# Side-chain replacements in a minibinder against a PadR-family regulator

The target was a bacterial protein, the transcription regulator PadR N-terminal domain-containing protein.

Target sequence: MLNKQEILRGLTDTLILGRLYSKDSYGYEINKQIHQKSSSLFQLTEATLYTAFRRLEAAGLLTSYWGDGDTGARRRYYSITKTGKKLYRENVNDWEGFSAAISGLLEL

Starting minibinder: SEPEEVAQDRRMLAFLRRMYEEVAGSLSEEGREALRALLNMAQSFAEDENEEAPQFARLLMPYIPELLSRVAARAQ

The two are predicted to dock like this:
């Protein structure tokens, strides 16, 4: 049985991993892209974002390093791991299965 | 007074429940339960104290009317 906290965490993790799937990035840019690609419907708080980074890194789903940002300031970059890509693909597939199940129950 | 976004979310959810009522008779009991569960989920997230939870409800809000429109079209 899913609860709200688990749903929000799964969504948060998937959104972050999706932004990192093809390109390393840093917190501000990741959140900006989530906001833009959700048609301005979703933006994470800093607390949620950095808590998620810590959790995902501890679980081996992403790594981090220091690099120069677009403005020349040092930024902590995140890089998705092979395990993180696998989880992202699994989460997207689970959504597709959920959507299909709903359509089936509605006889669509 | 409550934030305008919360008030808009409540108005949208009320509208979606009315749309549901228009098609409920064409659904099996399982179909009615599935749509009620989605509406209840969207409402629960829209009313959550976690400020990011209402954003998840707003991701569901386009999905539910798409389903309702397809049910209405099927019922013809």
């Amino acid at each position: 049985m899913l609860n709200k906290q688990e749903i929000l965490r799964g969504l948060t993790d998937t959104l972050i991993l999706g932004r990192l799937y093809s390109k390393d990035s840093y917190g501000y840019e990741i959140n900006k892209q989530i906001h833009q690609k959700s048609s301005s419907l979703f933006q994470l708080t800093e607390a949620t974002l950095y808590t998620a980074f810590r959790r995902l890194e501890a679980a081996g789903l992403l790594t981090s390093y220091w690099g120069d940002g677009d403005t020349g300031a040092r930024r902590r970059y995140y890089s998705i791991t092979k395990t993180g890509k696998k989880l992202y693909r699994e989460n997207v597939n689970d959504w597709e299965g959920f959507s299909a199940a709903i359509s089936g129950l509605l006889e669509l | 007074s409550e934030p305008e976004e919360v008030a808009q979310d409540r108005r949208m959810l009320a509208f979606l429940r009315r749309m549901y009522e228009e098609v409920a008779g064409s659904l099996s009991e399982e179909g009615r339960e599935a749509l009620r569960a989605l509406l209840n989920m969207a409402q629960s997230f829209a009313e959550d104290e976690n400020e990011e939870a209402p954003q998840f409800a707003r991701l569901l809000m386009p999905y539910i009317p798409e389903l309702l429109s397809r049910v209405a079209a099927r019922a013809q």

Every structure and binding outcome here came from prediction, and none was measured.

## The rim and the contacts around target K4 and T45

The first mutant was E66S, in helix 3 of the binder, where the glutamate had no steady contact with the target. Predicted affinity fell sharply against the starting design, which served as the reference (the best design so far, on which each mutant was built). The mutant could not be placed on the target with confidence. The contacts did not explain this, though swapping glutamate for serine may have weakened the helix.

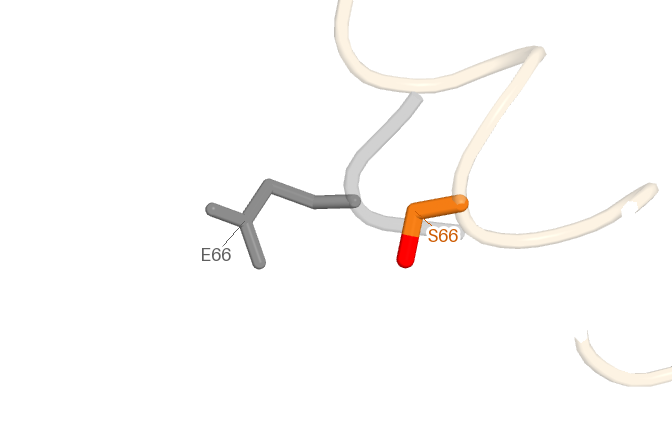
E66S, with the old side chain gray and the new one orange; target residues are blue in close-ups, but none is near enough to appear here. Throughout, dashed lines are the polar contacts of just the one model drawn; some don't hold up in repeat predictions, and the text doesn't count them.

E30F replaced a helix 2 glutamate that lay against target L105. The result was a large fall in predicted affinity, and no reliable binding mode emerged. Phenylalanine beside a leucine sounds reasonable, but the rigid ring may have fitted less well than the flexible glutamate.

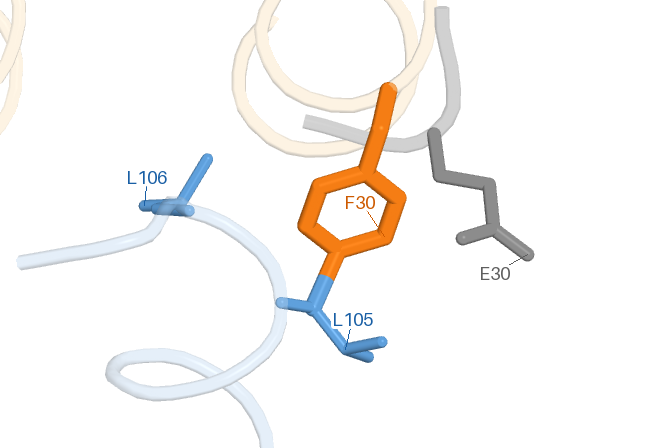
E30F beside target L105 and L106.

F45M+E52D changed two binder positions together. F45 had rested on target K4, I7 and L8, while E52 had touched target L44, T45 and T48, hydrogen bonding to both threonine side chains and the T45 backbone. Predicted affinity fell steeply, and the complex was too uncertain to read. Aspartate's shorter reach and the loss of the aromatic ring were both plausible causes, which this mutant could not separate.

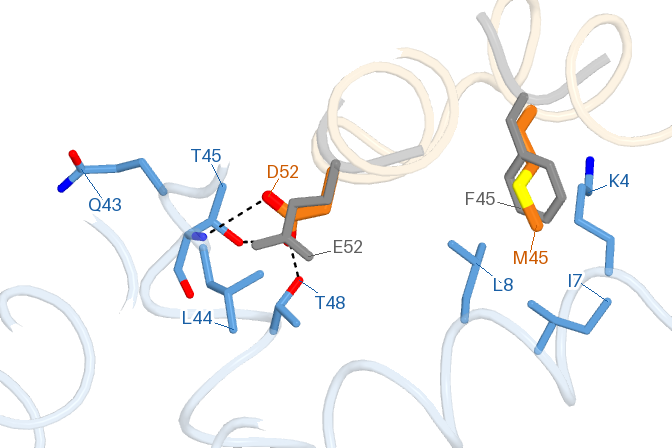
F45M+E52D with target K4, I7, L8, Q43, L44, T45 and T48.

## The hydrophobic face and the target's C-terminal end

In F56M+Y63Q, the binder gave up a phenylalanine nestled against target I7, L8 and L11, and a tyrosine that only grazed target W95, S99 and I102. Predicted affinity dropped far below the reference. There was no trustworthy placement to inspect, but removing both rings probably left less surface to cover these mostly nonpolar patches.

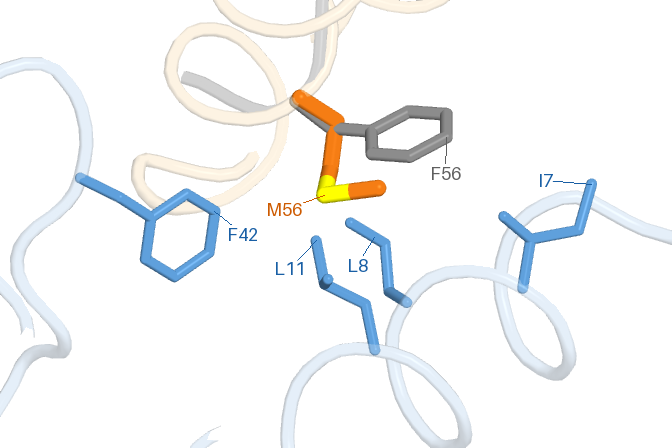
F56M laid onto the earlier design's pose, with target I7, L8, L11 and F42.

L35E+Y63M altered the same lightly engaged tyrosine along with binder L35, which packed against target L106. The pair brought a large fall in predicted affinity and left the binding geometry unresolved. A carboxylate facing a leucine would be costly to bury, although a contribution from Y63M could not be excluded.

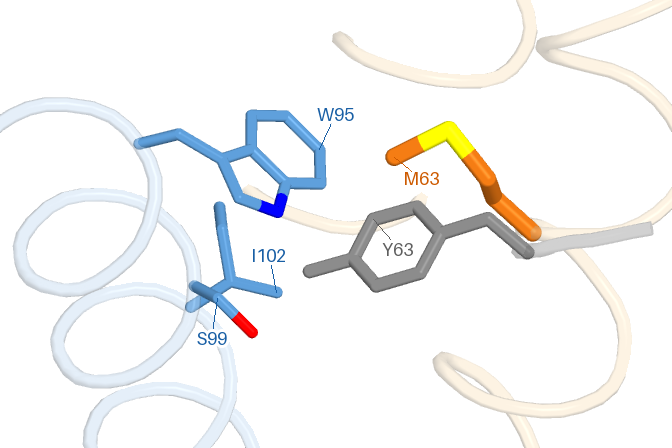
Y63M laid onto the earlier design's pose, with target W95, S99 and I102.

A53I+R74S involved opposite ends of binder helix 3. A53 had brushed target L8, and R74 had formed a salt bridge with target E107 and a hydrogen bond to the backbone of target L106. Predicted affinity fell a long way, with no dependable model of the complex. Serine could hardly have replaced the arginine's charge and reach, and the bulkier isoleucine may have added trouble of its own.

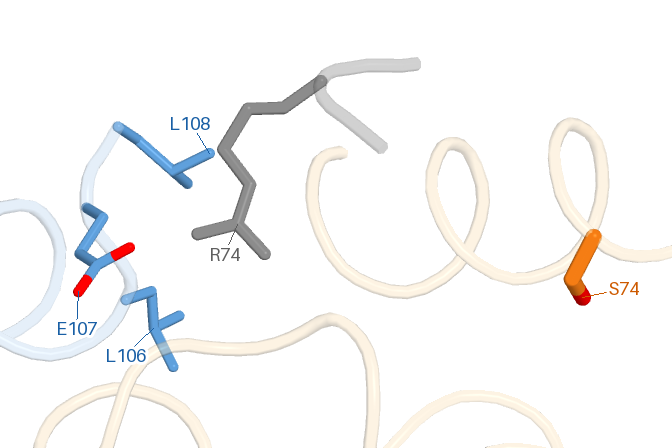
R74S laid onto the earlier design's pose, with target L106, E107 and L108.

## Along binder helix 3

P62V replaced a proline within helix 3 that had no consistent target contact. Predicted affinity rose sharply, and this mutant became the reference. V62 now packed against target L41. Binder N50 and Y63 gained contacts with target L8 and S99, respectively, and the backbone of binder S44 hydrogen bonded to target K4. Meanwhile, binder E52 and L59 lost their packing on target L44 and L41. Proline lacks the amide hydrogen needed for regular helical bonding, so a better-formed helix may have mattered as much as the new contact.

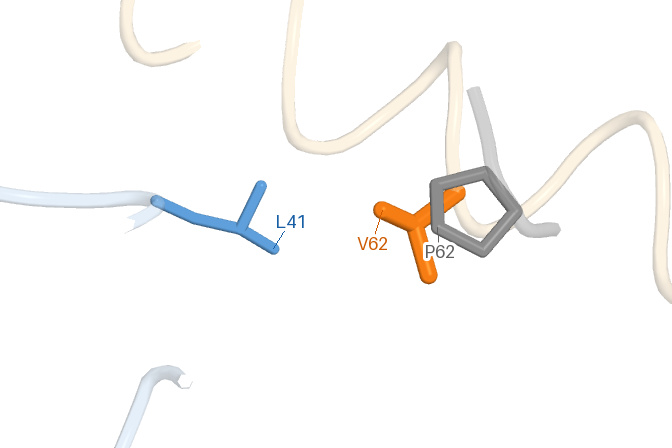
P62V next to target L41.

E33A+P54R, made on the P62V background, changed a residue each in helices 2 and 3, neither in steady contact with the target. Predicted affinity rose, and both replacements were carried forward. The new side chains did not engage the target either, and the recently gained packing by binder N50, V62 and Y63 disappeared. The contacts therefore did not explain the gain. Alanine and arginine both favor helices, which suggested an effect on the fold, but neither could be credited alone.

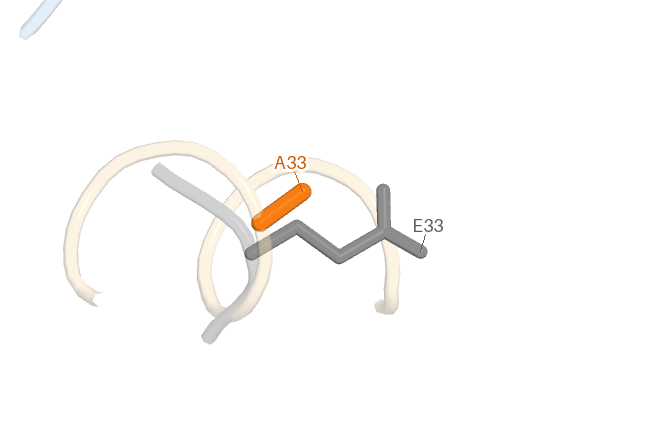
E33A, with no target residue close enough to be drawn.

Q55V+L67W acted on the contact face of helix 3. Binder Q55 had leaned on target F42 and hydrogen bonded to the backbone of target Q43, while binder L67 had sat against target I102 and L106. A steep fall in predicted affinity followed. Both new residues kept the old packing partners, but valine could not supply the hydrogen bond. Target T45 also traded its bonds with binder E52 for bonds with binder E51, and the binder's S44 backbone let go of target K4. The missing amide or the bulky tryptophan may have shifted how the binder sat.

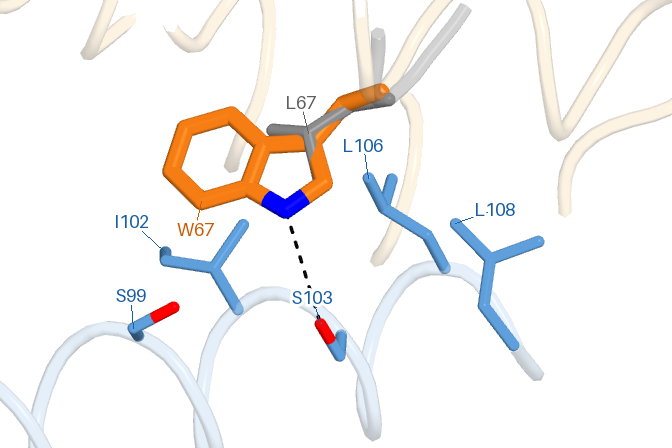
L67W among target S99, I102, S103, L106 and L108.

P65K exchanged another helix 3 proline that had no regular partner on the target. Predicted affinity rose, so K65 joined V62, A33 and R54 in the reference. The lysine made no steady target contact. Binder L59 regained target L41, while binder A34 loosened from target L105 and binder S44 lost a hydrogen bond to target K4. Every gain so far had included removing a proline from this helix, which pointed toward backbone regularity as the reason.

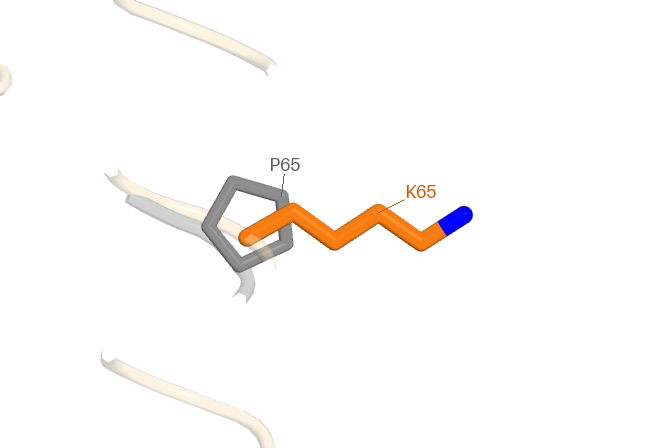
P65K, with no target residue near enough to be shown.

## Helix 2 and the aromatic contacts

F45L reduced the binder side chain that spanned target K4, I7 and L8. Predicted affinity fell. Leucine reached only K4, suggesting that hydrophobicity alone was not enough and that the ring's reach was needed to cover I7 and L8.

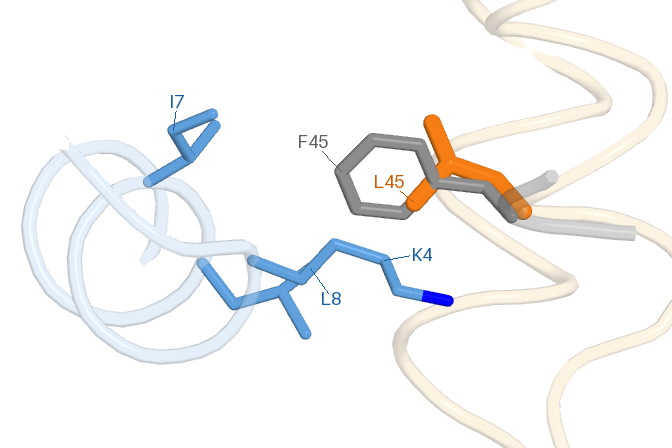
F45L with target K4, I7 and L8.

A34R put a long, charged side chain in place of a helix 2 alanine that only skimmed target I102 and L105. This time predicted affinity fell heavily. The arginine packed against both residues, binder S44 recovered a hydrogen bond to target K4, and binder Y63 reached target I102. More contacts thus did not mean a better design. The likely cost was crowding a charged group against nonpolar side chains that could not compensate for its lost water.

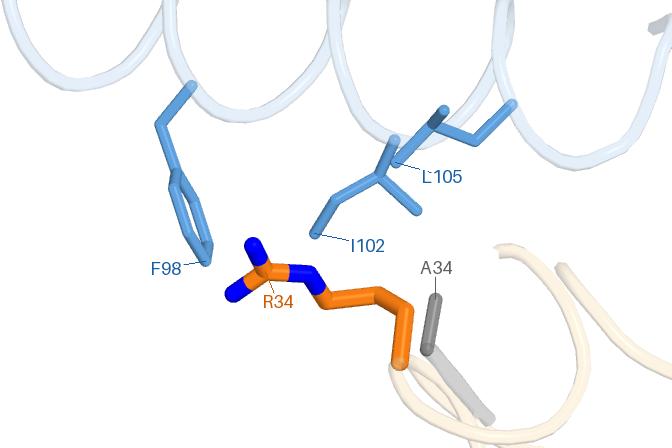
A34R beside target F98, I102 and L105.

F45W+Q55I changed the binder ring that covered target K4, I7 and L8, together with the glutamine that met target F42 and the Q43 backbone. Predicted affinity ended up far lower. Tryptophan and isoleucine kept those packing partners and binder A53 gained target L8, but the bond to Q43 was gone. Binder E52 also lost its hydrogen bonds to target T45, and binder L38 came away from target I102. Both mutants with a branched nonpolar residue at position 55 had now lost these Q43 and T45 bonds. That suggested the glutamine helped align the binder with this target loop, though neither mutant isolated it.

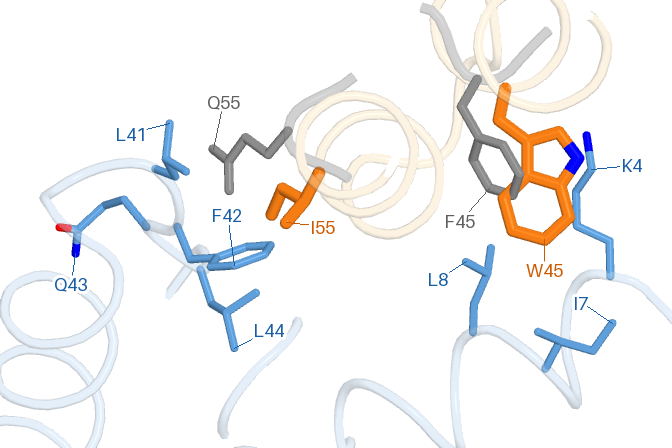
F45W+Q55I with target K4, I7, L8, L41, F42, Q43 and L44.

Y63N shortened a binder tyrosine that, in the current reference, rested against target W95. There was a fall in predicted affinity. Asparagine made no lasting target contact, probably because it was too short and polar to stand in for a ring against the tryptophan.

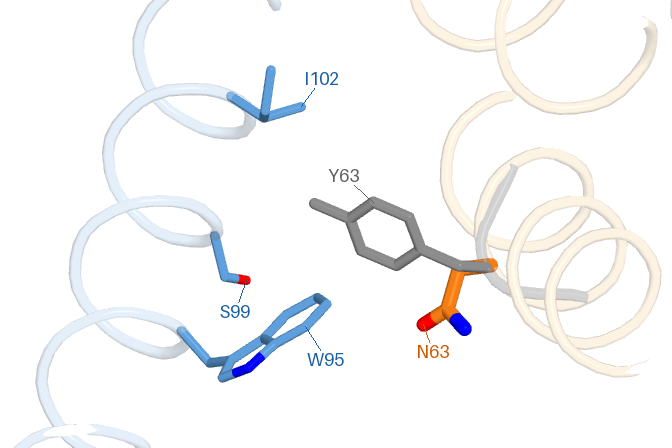
Y63N near target W95, S99 and I102.

## The patches around target L8 and L106

F56K placed lysine where the binder's phenylalanine had contacted target I7, L8 and L11. Predicted affinity fell by a wide margin. Lysine still touched L8 and hydrogen bonded to its backbone, but no longer packed on I7 or L11. Nearby, binder F45 lost target I7, binder D48 lost its salt bridge to target K4, and binder E52 lost its bond to the target T45 backbone. New contacts from binder M41, E51 and V62 did not make up for this. A charge in this hydrophobic cluster seemed to disturb its neighbors as well.

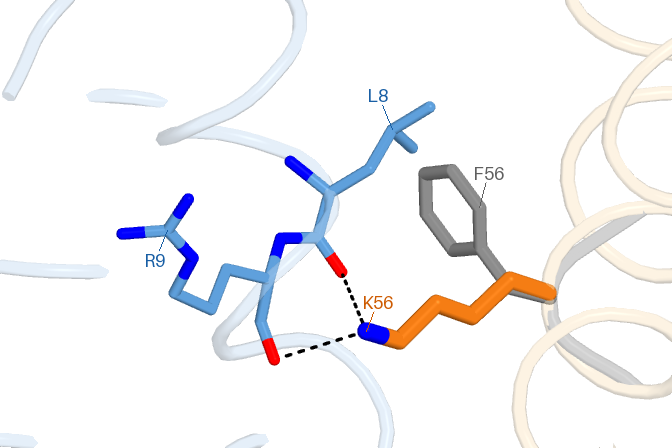
F56K with target L8 and R9, the old binder laid onto the new pose.

L27F enlarged a binder loop residue that sat against target L106. It produced a large fall in predicted affinity. Phenylalanine still touched L106, but binder V71 no longer did, and the salt bridge from binder R74 to target E107 was lost. The larger ring may have nudged the target's C-terminal end away from helix 3.

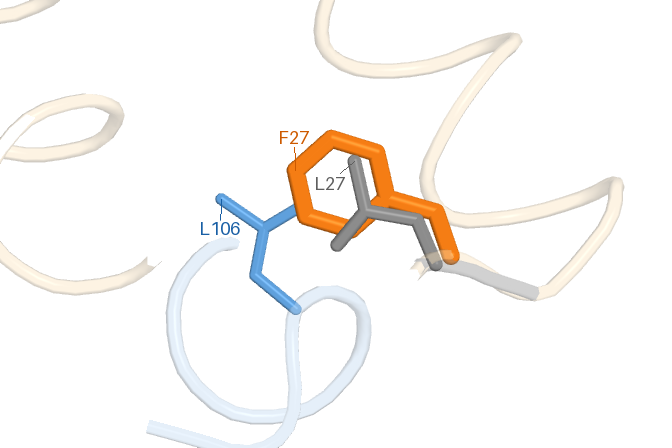
L27F against target L106.

## What this target wants from a binder

The best design overall carried E33A+P54R+P62V+P65K, and its predicted affinity was far above that of the start.

Final sequence: SEPEEVAQDRRMLAFLRRMYEEVAGSLSEEGRAALRALLNMAQSFAEDENEEARQFARLLMVYIKELLSRVAARAQ

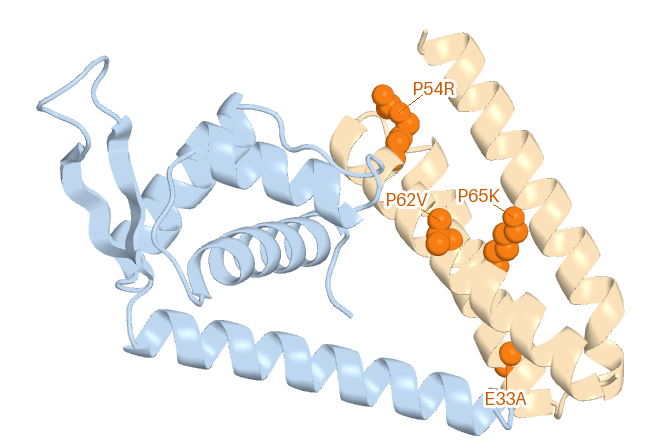
The whole final complex, with the target pale blue, the binder pale orange and the side chains that differ from the start as orange spheres.

None of the retained replacements made a steady target contact in the final model. The predictions favored keeping the original contact residues and presenting them on a helix 3 without prolines at 54, 62 and 65, with P62V giving the largest gain. Positions outside the interface were not automatically free to change, as E66S showed.

At the nonpolar patches, the predictions favored phenylalanine at binder positions 45 and 56 over the target's I7, L8 and L11 surface, and tyrosine at 63 against target W95. Aliphatic binder residues L27, L35, L38, L67 and V71 covered the region of target I102, L106 and L108, while binder L59 covered target L41 and F42. Some of these were never varied, so their support came only from the modelled contacts.

Around those patches, the favored design kept polar side chains with the reach to meet specific partners. Binder D48 paired with target K4, E52 with target T45 and T48, Q55 with the target Q43 backbone, and R74 with target E107 and the L106 backbone. None of these was tested by a single replacement.

The predictions argued against charges facing the hydrophobic patches (binder 34, 56 and probably 35), smaller side chains at 45 and 63, and added aromatic bulk around target L105 and L106 (binder 27, 30 and possibly 67). They also disfavored every combination that shortened or removed a hydrogen-bonding side chain at binder 52, 55 or 74.